# Side-chain changes in a minibinder against a YhcH/YjgK/YiaL family protein

Target, a YhcH/YjgK/YiaL family protein: MILDLLSNAQLYYNQGPLFTKAFEYLSQTDFSKVEKGKYELDGQNLFAIVNEYDTVSPDNEQMESHKKYIDIQYIVAGAERIGHDFLKTQTPSQAYDNEKDFMLWGEKPSFFSVLQQGMFAVFFPHDLHMPNIKIDAPAYVKKVVIKVAVQ

Starting binder, 91 residues: SRERIRREYERQLREIEEAQADAEEAFLEARAQHEEKVAEDGEEAETDKPLRYFLEDQTDRYERSESGYHERQENLARQRRELDAAYRAAQ

Predicted complex (target, then binder):
């Protein structure tokens, strides 16, 4: 897992050209002018989901993970908590869905991070995460999730 | 003592009831948010591919949360039954 400011994204260009392209897209785009939706940046290898939502209680949520794509989750506006755990000996609560590229995990997160405007997180396939969680009360968030194909 | 047993039972019962109320509140908020998204974007998404894919993703997330709510409520109901049975046995 990586947690950092977009202004430090150059530290992670060594992850590969798709990462560099993803961070350049995030840095060069005025997301106040981008509507919610799914946008291809490099075919199926790299795409962005521009999300708008109110944050939710963790009470009914489960952690998720992905095998085909790495997540780069960037906060454009607002703030949220993301629950985290490391994959060790847990068993999925829902087995891998190959078409939608996700698994679910029933354990509660071991810790939460707070992501504010200008912050991003990177979730590799073994990073269990529970995104979209309210800090105190439900609040508006605009977030970009970039899916980077695992090479 | 019997008084300590009764107070511990009442404390645990209250925790279960609070968890049930909190889970229901969270579910109703999530459902209202999802219904609003469908009402706002549903018609346009039929002909706007980026928006359609976005709405499909949001629907998948809502359905996972709804499933989590029902599973949570079933688990809390079972915990309540087990707590009640243990308290009756201690009488």
């Amino acid at each position: 897992m990586i947690l950092d400011l977009l202004s430090n994204a150059q530290l992670y260009y060594n992850q590969g050209p798709l990462f560099t392209k993803a961070f350049e897209y995030l840095s060069q785009t005025d997301f106040s002018k981008v509507e919610k939706g799914k946008y291809e940046l490099d075919g199926q290898n790299l795409f962005a989901i521009v999300n708008e939502y109110d944050t939710v209680s963790p009470d009914n949520e489960q952690m998720e993970s992905h095998k085909k794509y790495i997540d780069i989750q960037y906060i454009v506006a607002g703030a949220e908590r993301i629950g985290h755990d490391f994959l060790k000996t847990q068993t999925p609560s829902q087995a891998y869905d190959n078409e939608k590229d996700f698994m679910l995990w029933g354990e509660k997160p071991s810790f939460f991070s707070v992501l504010q405007q200008g912050m991003f997180a990177v979730f590799f396939p073994h990073d269990l995460h529970m995104p979209n969680i309210k800090i105190d009360a439900p609040a508006y968030v605009k977030k970009v999730v970039i899916k980077v194909a695992v090479q | 003592s019997r008084e300590r047993i009764r107070r511990e039972y009442e404390r645990q019962l209250r925790e279960i009831e609070e968890a049930q109320a909190d889970a229901e509140e969270a579910f109703l908020e999530a459902r209202a948010q999802h219904e609003e998204k469908v009402a706002e974007d549903g018609e346009e998404a039929e002909t706007d591919k980026p928006l359609r894919y976005f709405l499909e993703d949001q629907t998948d997330r809502y359905e996972r949360s709804e499933s989590g709510y029902h599973e949570r409520q079933e688990n809390l109901a079972r915990q309540r039954r087990e707590l009640d049975a243990a308290y009756r046995a201690a009488q």

Two binder helices face a site made of target strands, including K38, N51 and E64, and loops, including K36, N60 and E61. All structures and binding outcomes here are computed predictions, not laboratory measurements. Each candidate is made from, and compared with, the best design so far, called the parent sequence.

## Candidate 1: Q33->I

Does Q33->I strengthen, weaken or preserve binding?

Prediction: It roughly preserves binding, and the parent sequence stays.

On helix 1, Q33 hydrogen-bonds to the backbone of target D54. Isoleucine loses that bond but still rests against D54 and reaches target P138. Binder E29 gains a salt bridge to target K134 while some helix 2 contacts disappear, so gains and losses may cancel.

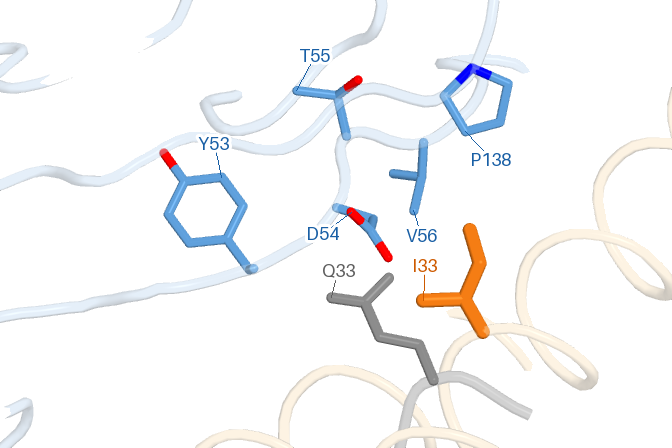
Q33->I near target D54 and P138, with the old side chain gray, the new one orange and target residues blue. Dashes in these pictures mark polar contacts in a single prediction; some don't hold up in repeat predictions, and the text doesn't count them.

## Candidate 2: R61->Y and Y69->F

Do R61->Y and Y69->F make the binder bind better?

Prediction: No, it binds far worse.

In the parent sequence, these helix 2 residues supply a salt bridge to target E64 and packing against target N60, respectively. The changes remove a charge and a hydroxyl, and no reliable binding arrangement emerges. Neither can be blamed alone.

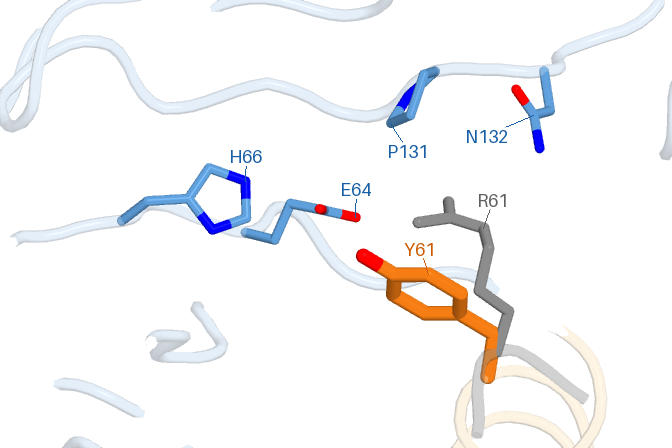
R61->Y laid onto the parent pose, near target E64, H66 and N132.

## Candidate 3: R61->H

Does R61->H improve binding, or is it a liability?

Prediction: Neither; it is about neutral and is not kept.

Histidine gives up the salt bridge to target E64 and lies against target Y53 and N132 in a different pose. The new packing may compensate for the lost charge pair.

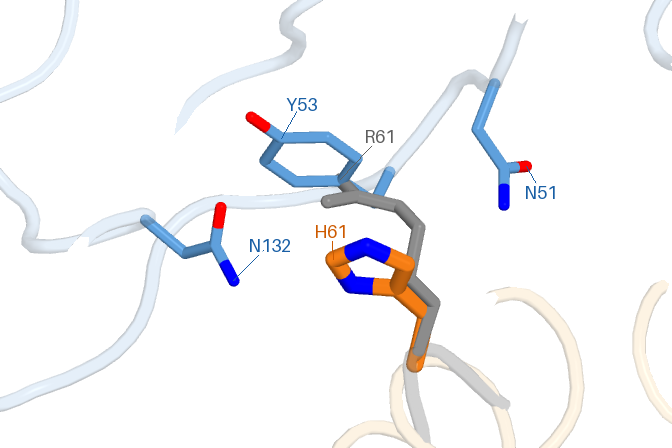
R61->H near target Y53 and N132, with the old binder laid onto the new pose.

## Candidate 4: R64->L and Y69->L

Are R64->L and Y69->L favourable or unfavourable for binding?

Prediction: Strongly unfavourable.

From helix 2, R64 lies against target F102 and L104, and Y69 against target N60. With two leucines, the binder cannot be placed with confidence. Leucine is hydrophobic but may lack the reach needed at one or both positions.

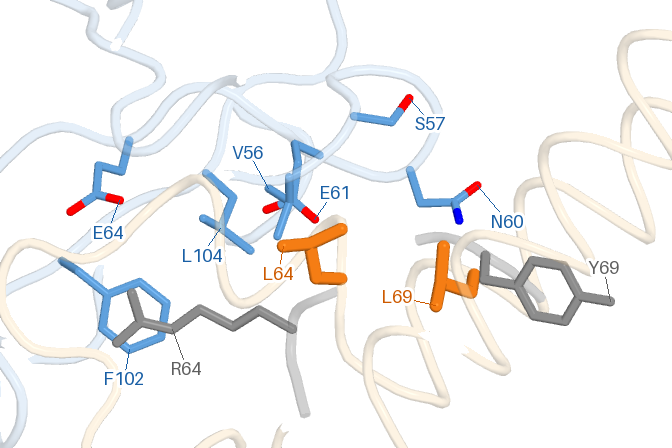
R64->L and Y69->L laid onto the parent pose, near target N60, F102 and L104.

## Candidate 5: R72->Y

Would R72->Y hurt how the binder sticks to the target?

Prediction: Yes, it is expected to hurt badly.

R72 on helix 2 sits near target K108, so removing its positive charge might seem helpful. Yet the tyrosine variant has no dependable pose, a result the contacts do not explain.

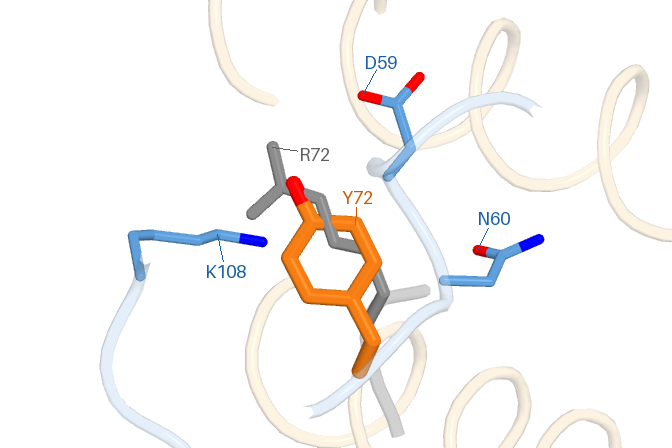
R72->Y with target D59, N60 and K108.

## Candidate 6: E40->P and D41->F

Could E40->P and D41->F boost affinity?

Prediction: No, they likely reduce it.

Both helix 1 acids form salt bridges with target K36, and neither replacement keeps a steady target contact. Binder P50, L51 and F54 also lose contacts along target K36 to K38. Lost charge pairing may be responsible, as may proline's tendency to disrupt helices.

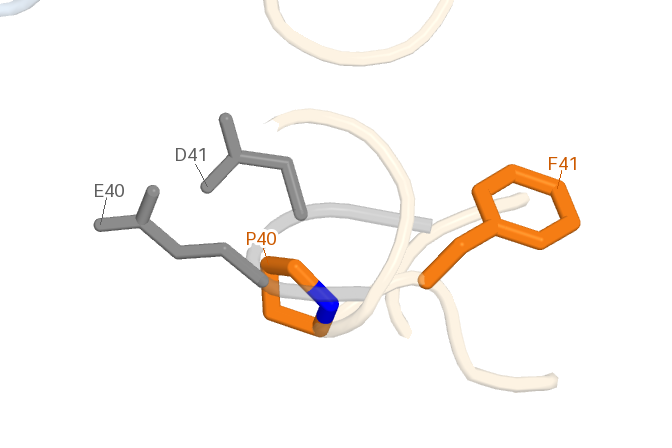
E40->P and D41->F, with the old binder laid onto the new pose and no target residue close enough to draw.

## Candidate 7: A23->S

What is the best estimate: does A23->S strengthen, weaken or preserve binding?

Prediction: It strengthens binding, and this candidate becomes the parent sequence.

A23 on helix 1 hydrogen-bonds to target N60 through its backbone. Serine keeps that bond and adds one from its hydroxyl. Asparagine's amide can both donate and accept hydrogen bonds, so a small polar partner plausibly suits it without crowding.

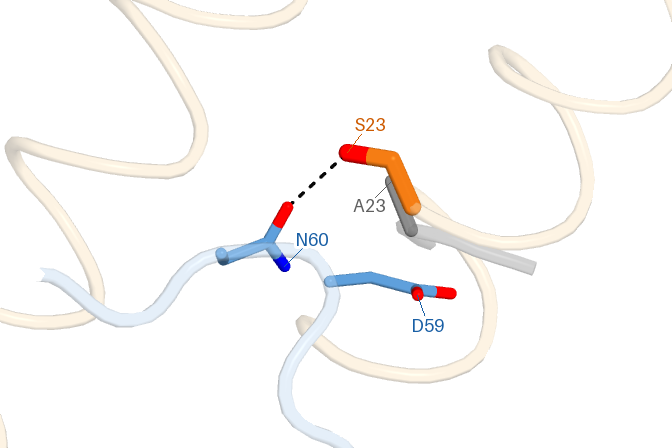
A23->S beside target D59 and N60.

## Candidate 8: G68->E

Does G68->E make the binder bind better?

Prediction: No, it binds far worse.

G68 on helix 2 only grazes target N60 and Q62. With glutamate, no convincing complex forms in the model, perhaps because a long, charged side chain has no room beside this loop.

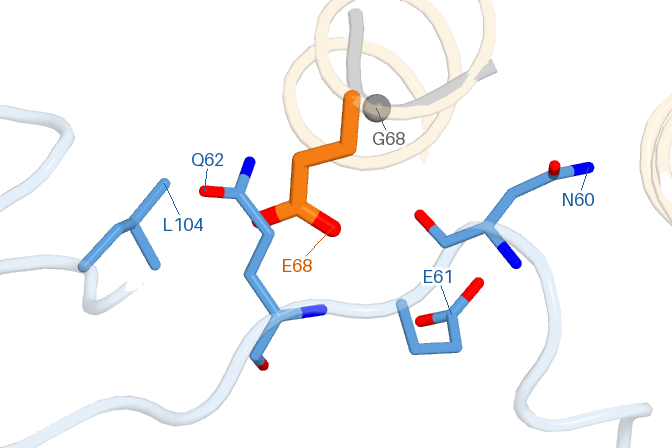
G68->E laid onto the parent pose, near target N60, E61 and Q62.

## Candidate 9: S65->A

Does S65->A improve binding, or is it a liability?

Prediction: It is a liability.

S65 on helix 2 hydrogen-bonds to target E61, whereas alanine merely brushes target N60 and E61. The side chains differ only by a hydroxyl, which points to the lost bond as the cause.

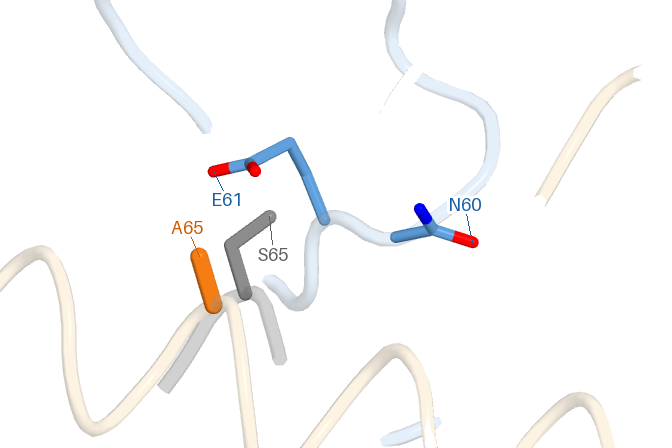
S65->A beside target N60 and E61.

## Candidate 10: R61->T and R64->L

Are R61->T and R64->L favourable or unfavourable for binding?

Prediction: Strongly unfavourable.

Shorter, neutral residues replace the arginines that pair with target E64 and cover target F102 and L104, leaving the binder's placement uncertain. R64->L also appears in candidate 4, which casts suspicion on it without isolating its effect.

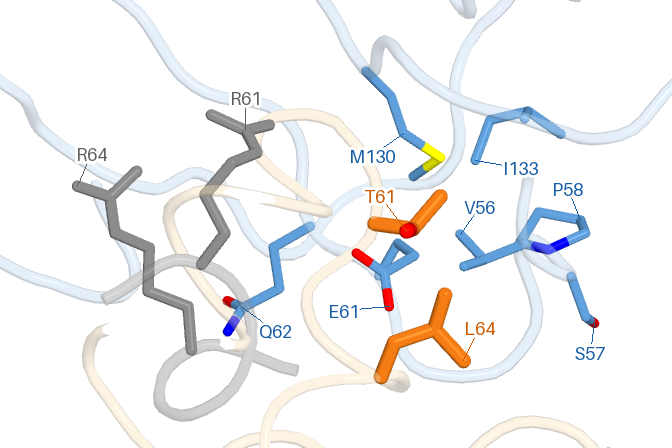
R61->T and R64->L laid onto the parent pose, near target P58, E61 and Q62.

## Candidate 11: F54->W and E71->R

Would F54->W and E71->R hurt binding?

Prediction: No, they should help, and both join S23 in the parent sequence.

On helix 2, F54 rests against target K36 and N51. Tryptophan keeps those contacts, reaches target G37 and hydrogen-bonds to N51, which phenylalanine's ring, lacking an NH, does not do. Farther along, E71 skims target Q62, while arginine settles against target S93.

Binder R64 also gains a salt bridge to target E64, and binder K37 leaves target Y53. Either change, or both, could account for the improvement.

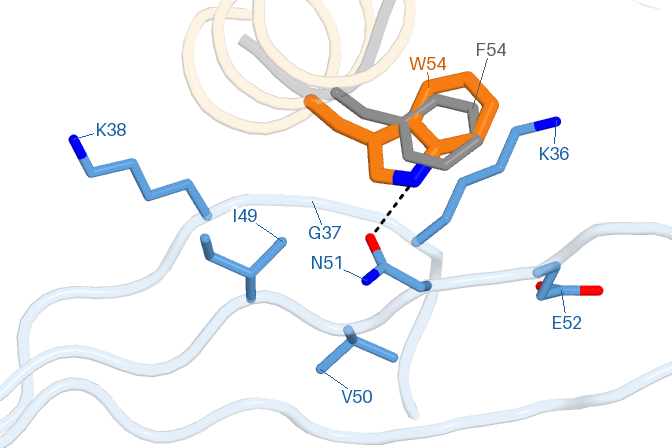
F54->W with target K36, G37 and N51.

## Candidate 12: R64->V and R72->Y

Could R64->V and R72->Y boost affinity?

Prediction: No, they likely reduce it sharply.

Short, neutral valine replaces an arginine that engages target E64, F102 and L104, while tyrosine replaces the one near target K108. No trustworthy pose results. R72->Y is very damaging by itself in candidate 5, so this says little about valine.

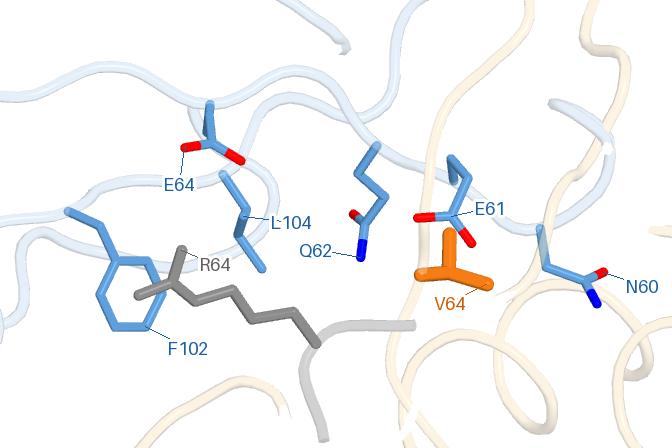
R64->V laid onto the parent pose, near target E64, F102 and L104.

## Candidate 13: P50->Y

Does P50->Y strengthen, weaken or preserve binding?

Prediction: It weakens binding.

P50 on helix 2 sits against target Y39 and shares a backbone-to-backbone hydrogen bond with target K38. Tyrosine makes only glancing contact with target G37 and K38, although binder Y53 gains packing against target I49. Compact, rigid proline probably holds the backbone in position for that bond.

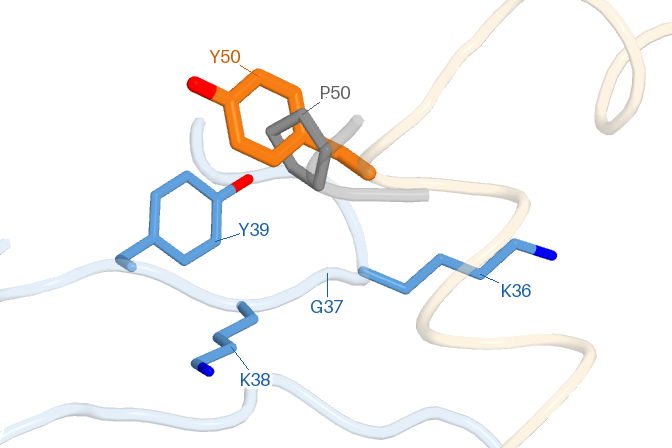
P50->Y with target G37, K38 and Y39.

## Candidate 14: L51->Q

Does L51->Q make the binder bind better?

Prediction: No, it binds worse.

L51 on helix 2 leans on target K36, whose hydrocarbon stem likely suits a nonpolar neighbour. Glutamine only skims target E35 and K36. Binder P50 loses its hold on target K38 and Y39, and binder W54 leaves target G37. A new hydrogen bond from binder R72 to the backbone of target D59 apparently cannot compensate.

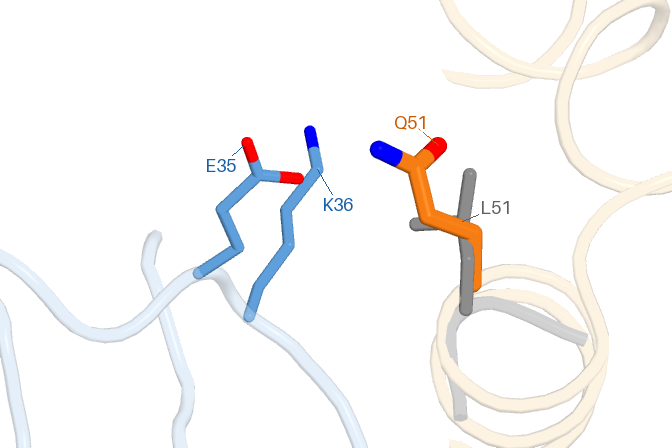
L51->Q beside target E35 and K36.

## Candidate 15: S65->A

With W54 and R71 in the binder, does S65->A improve binding, or is it a liability?

Prediction: It is again a liability.

The hydrogen bond to target E61 gives way to faint contact, and binder W54 loses its packing against target N51. The same outcome in two parent sequences supports a role for the hydroxyl.

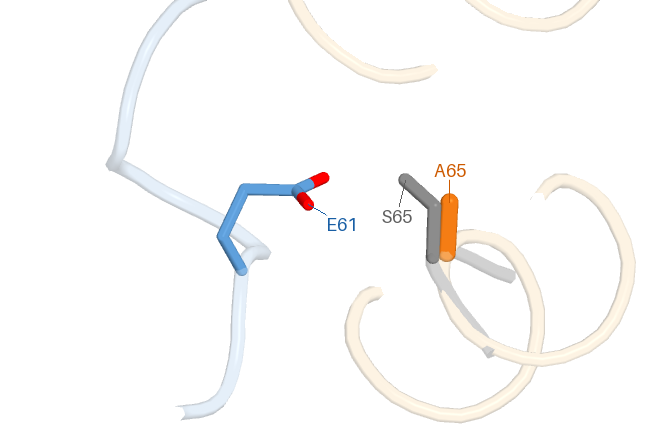
S65->A beside target E61.

## A23->S, F54->W and E71->R together

Candidate 11 is the overall best, with a confidently modelled interface and far better predicted binding than the starting binder.

Final sequence: SRERIRREYERQLREIEEAQADSEEAFLEARAQHEEKVAEDGEEAETDKPLRYWLEDQTDRYERSESGYHRRQENLARQRRELDAAYRAAQ

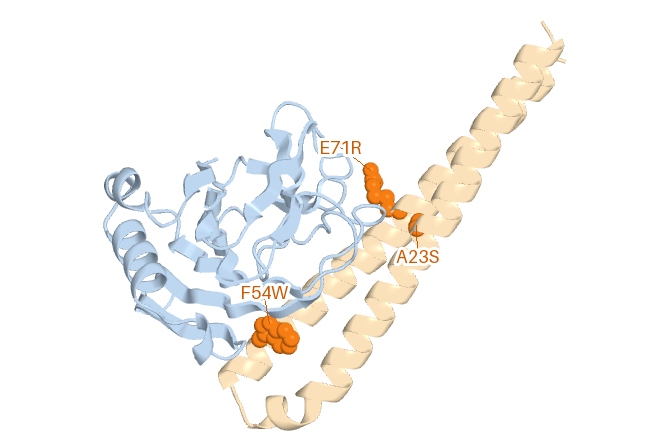
The final complex, with the target pale blue, the binder pale orange and side chains that differ from the start as orange spheres.

## What this target wants from a binder

Around target K36 to Y39 and N51, the predictions favour rigid proline at binder position 50, nonpolar leucine at 51, and retaining the acids at 40 and 41. They also favour the hydrogen-bonding aromatic W54 together with R71, a pair tested only jointly.

At target N60 and E61, they favour small hydroxyl side chains at binder positions 23 and 65, with glycine over glutamate at 68. Long, positive binder residues R61 and R64 pair with target E64, and R64 also covers target F102 and L104, although histidine at 61 is tolerated in another pose.

The predictions argue against tyrosine at binder position 50 or 72, glutamine at 51, alanine at 65, and every tested double change involving R61 or R64. They favour keeping binder R72 despite the like charge nearby.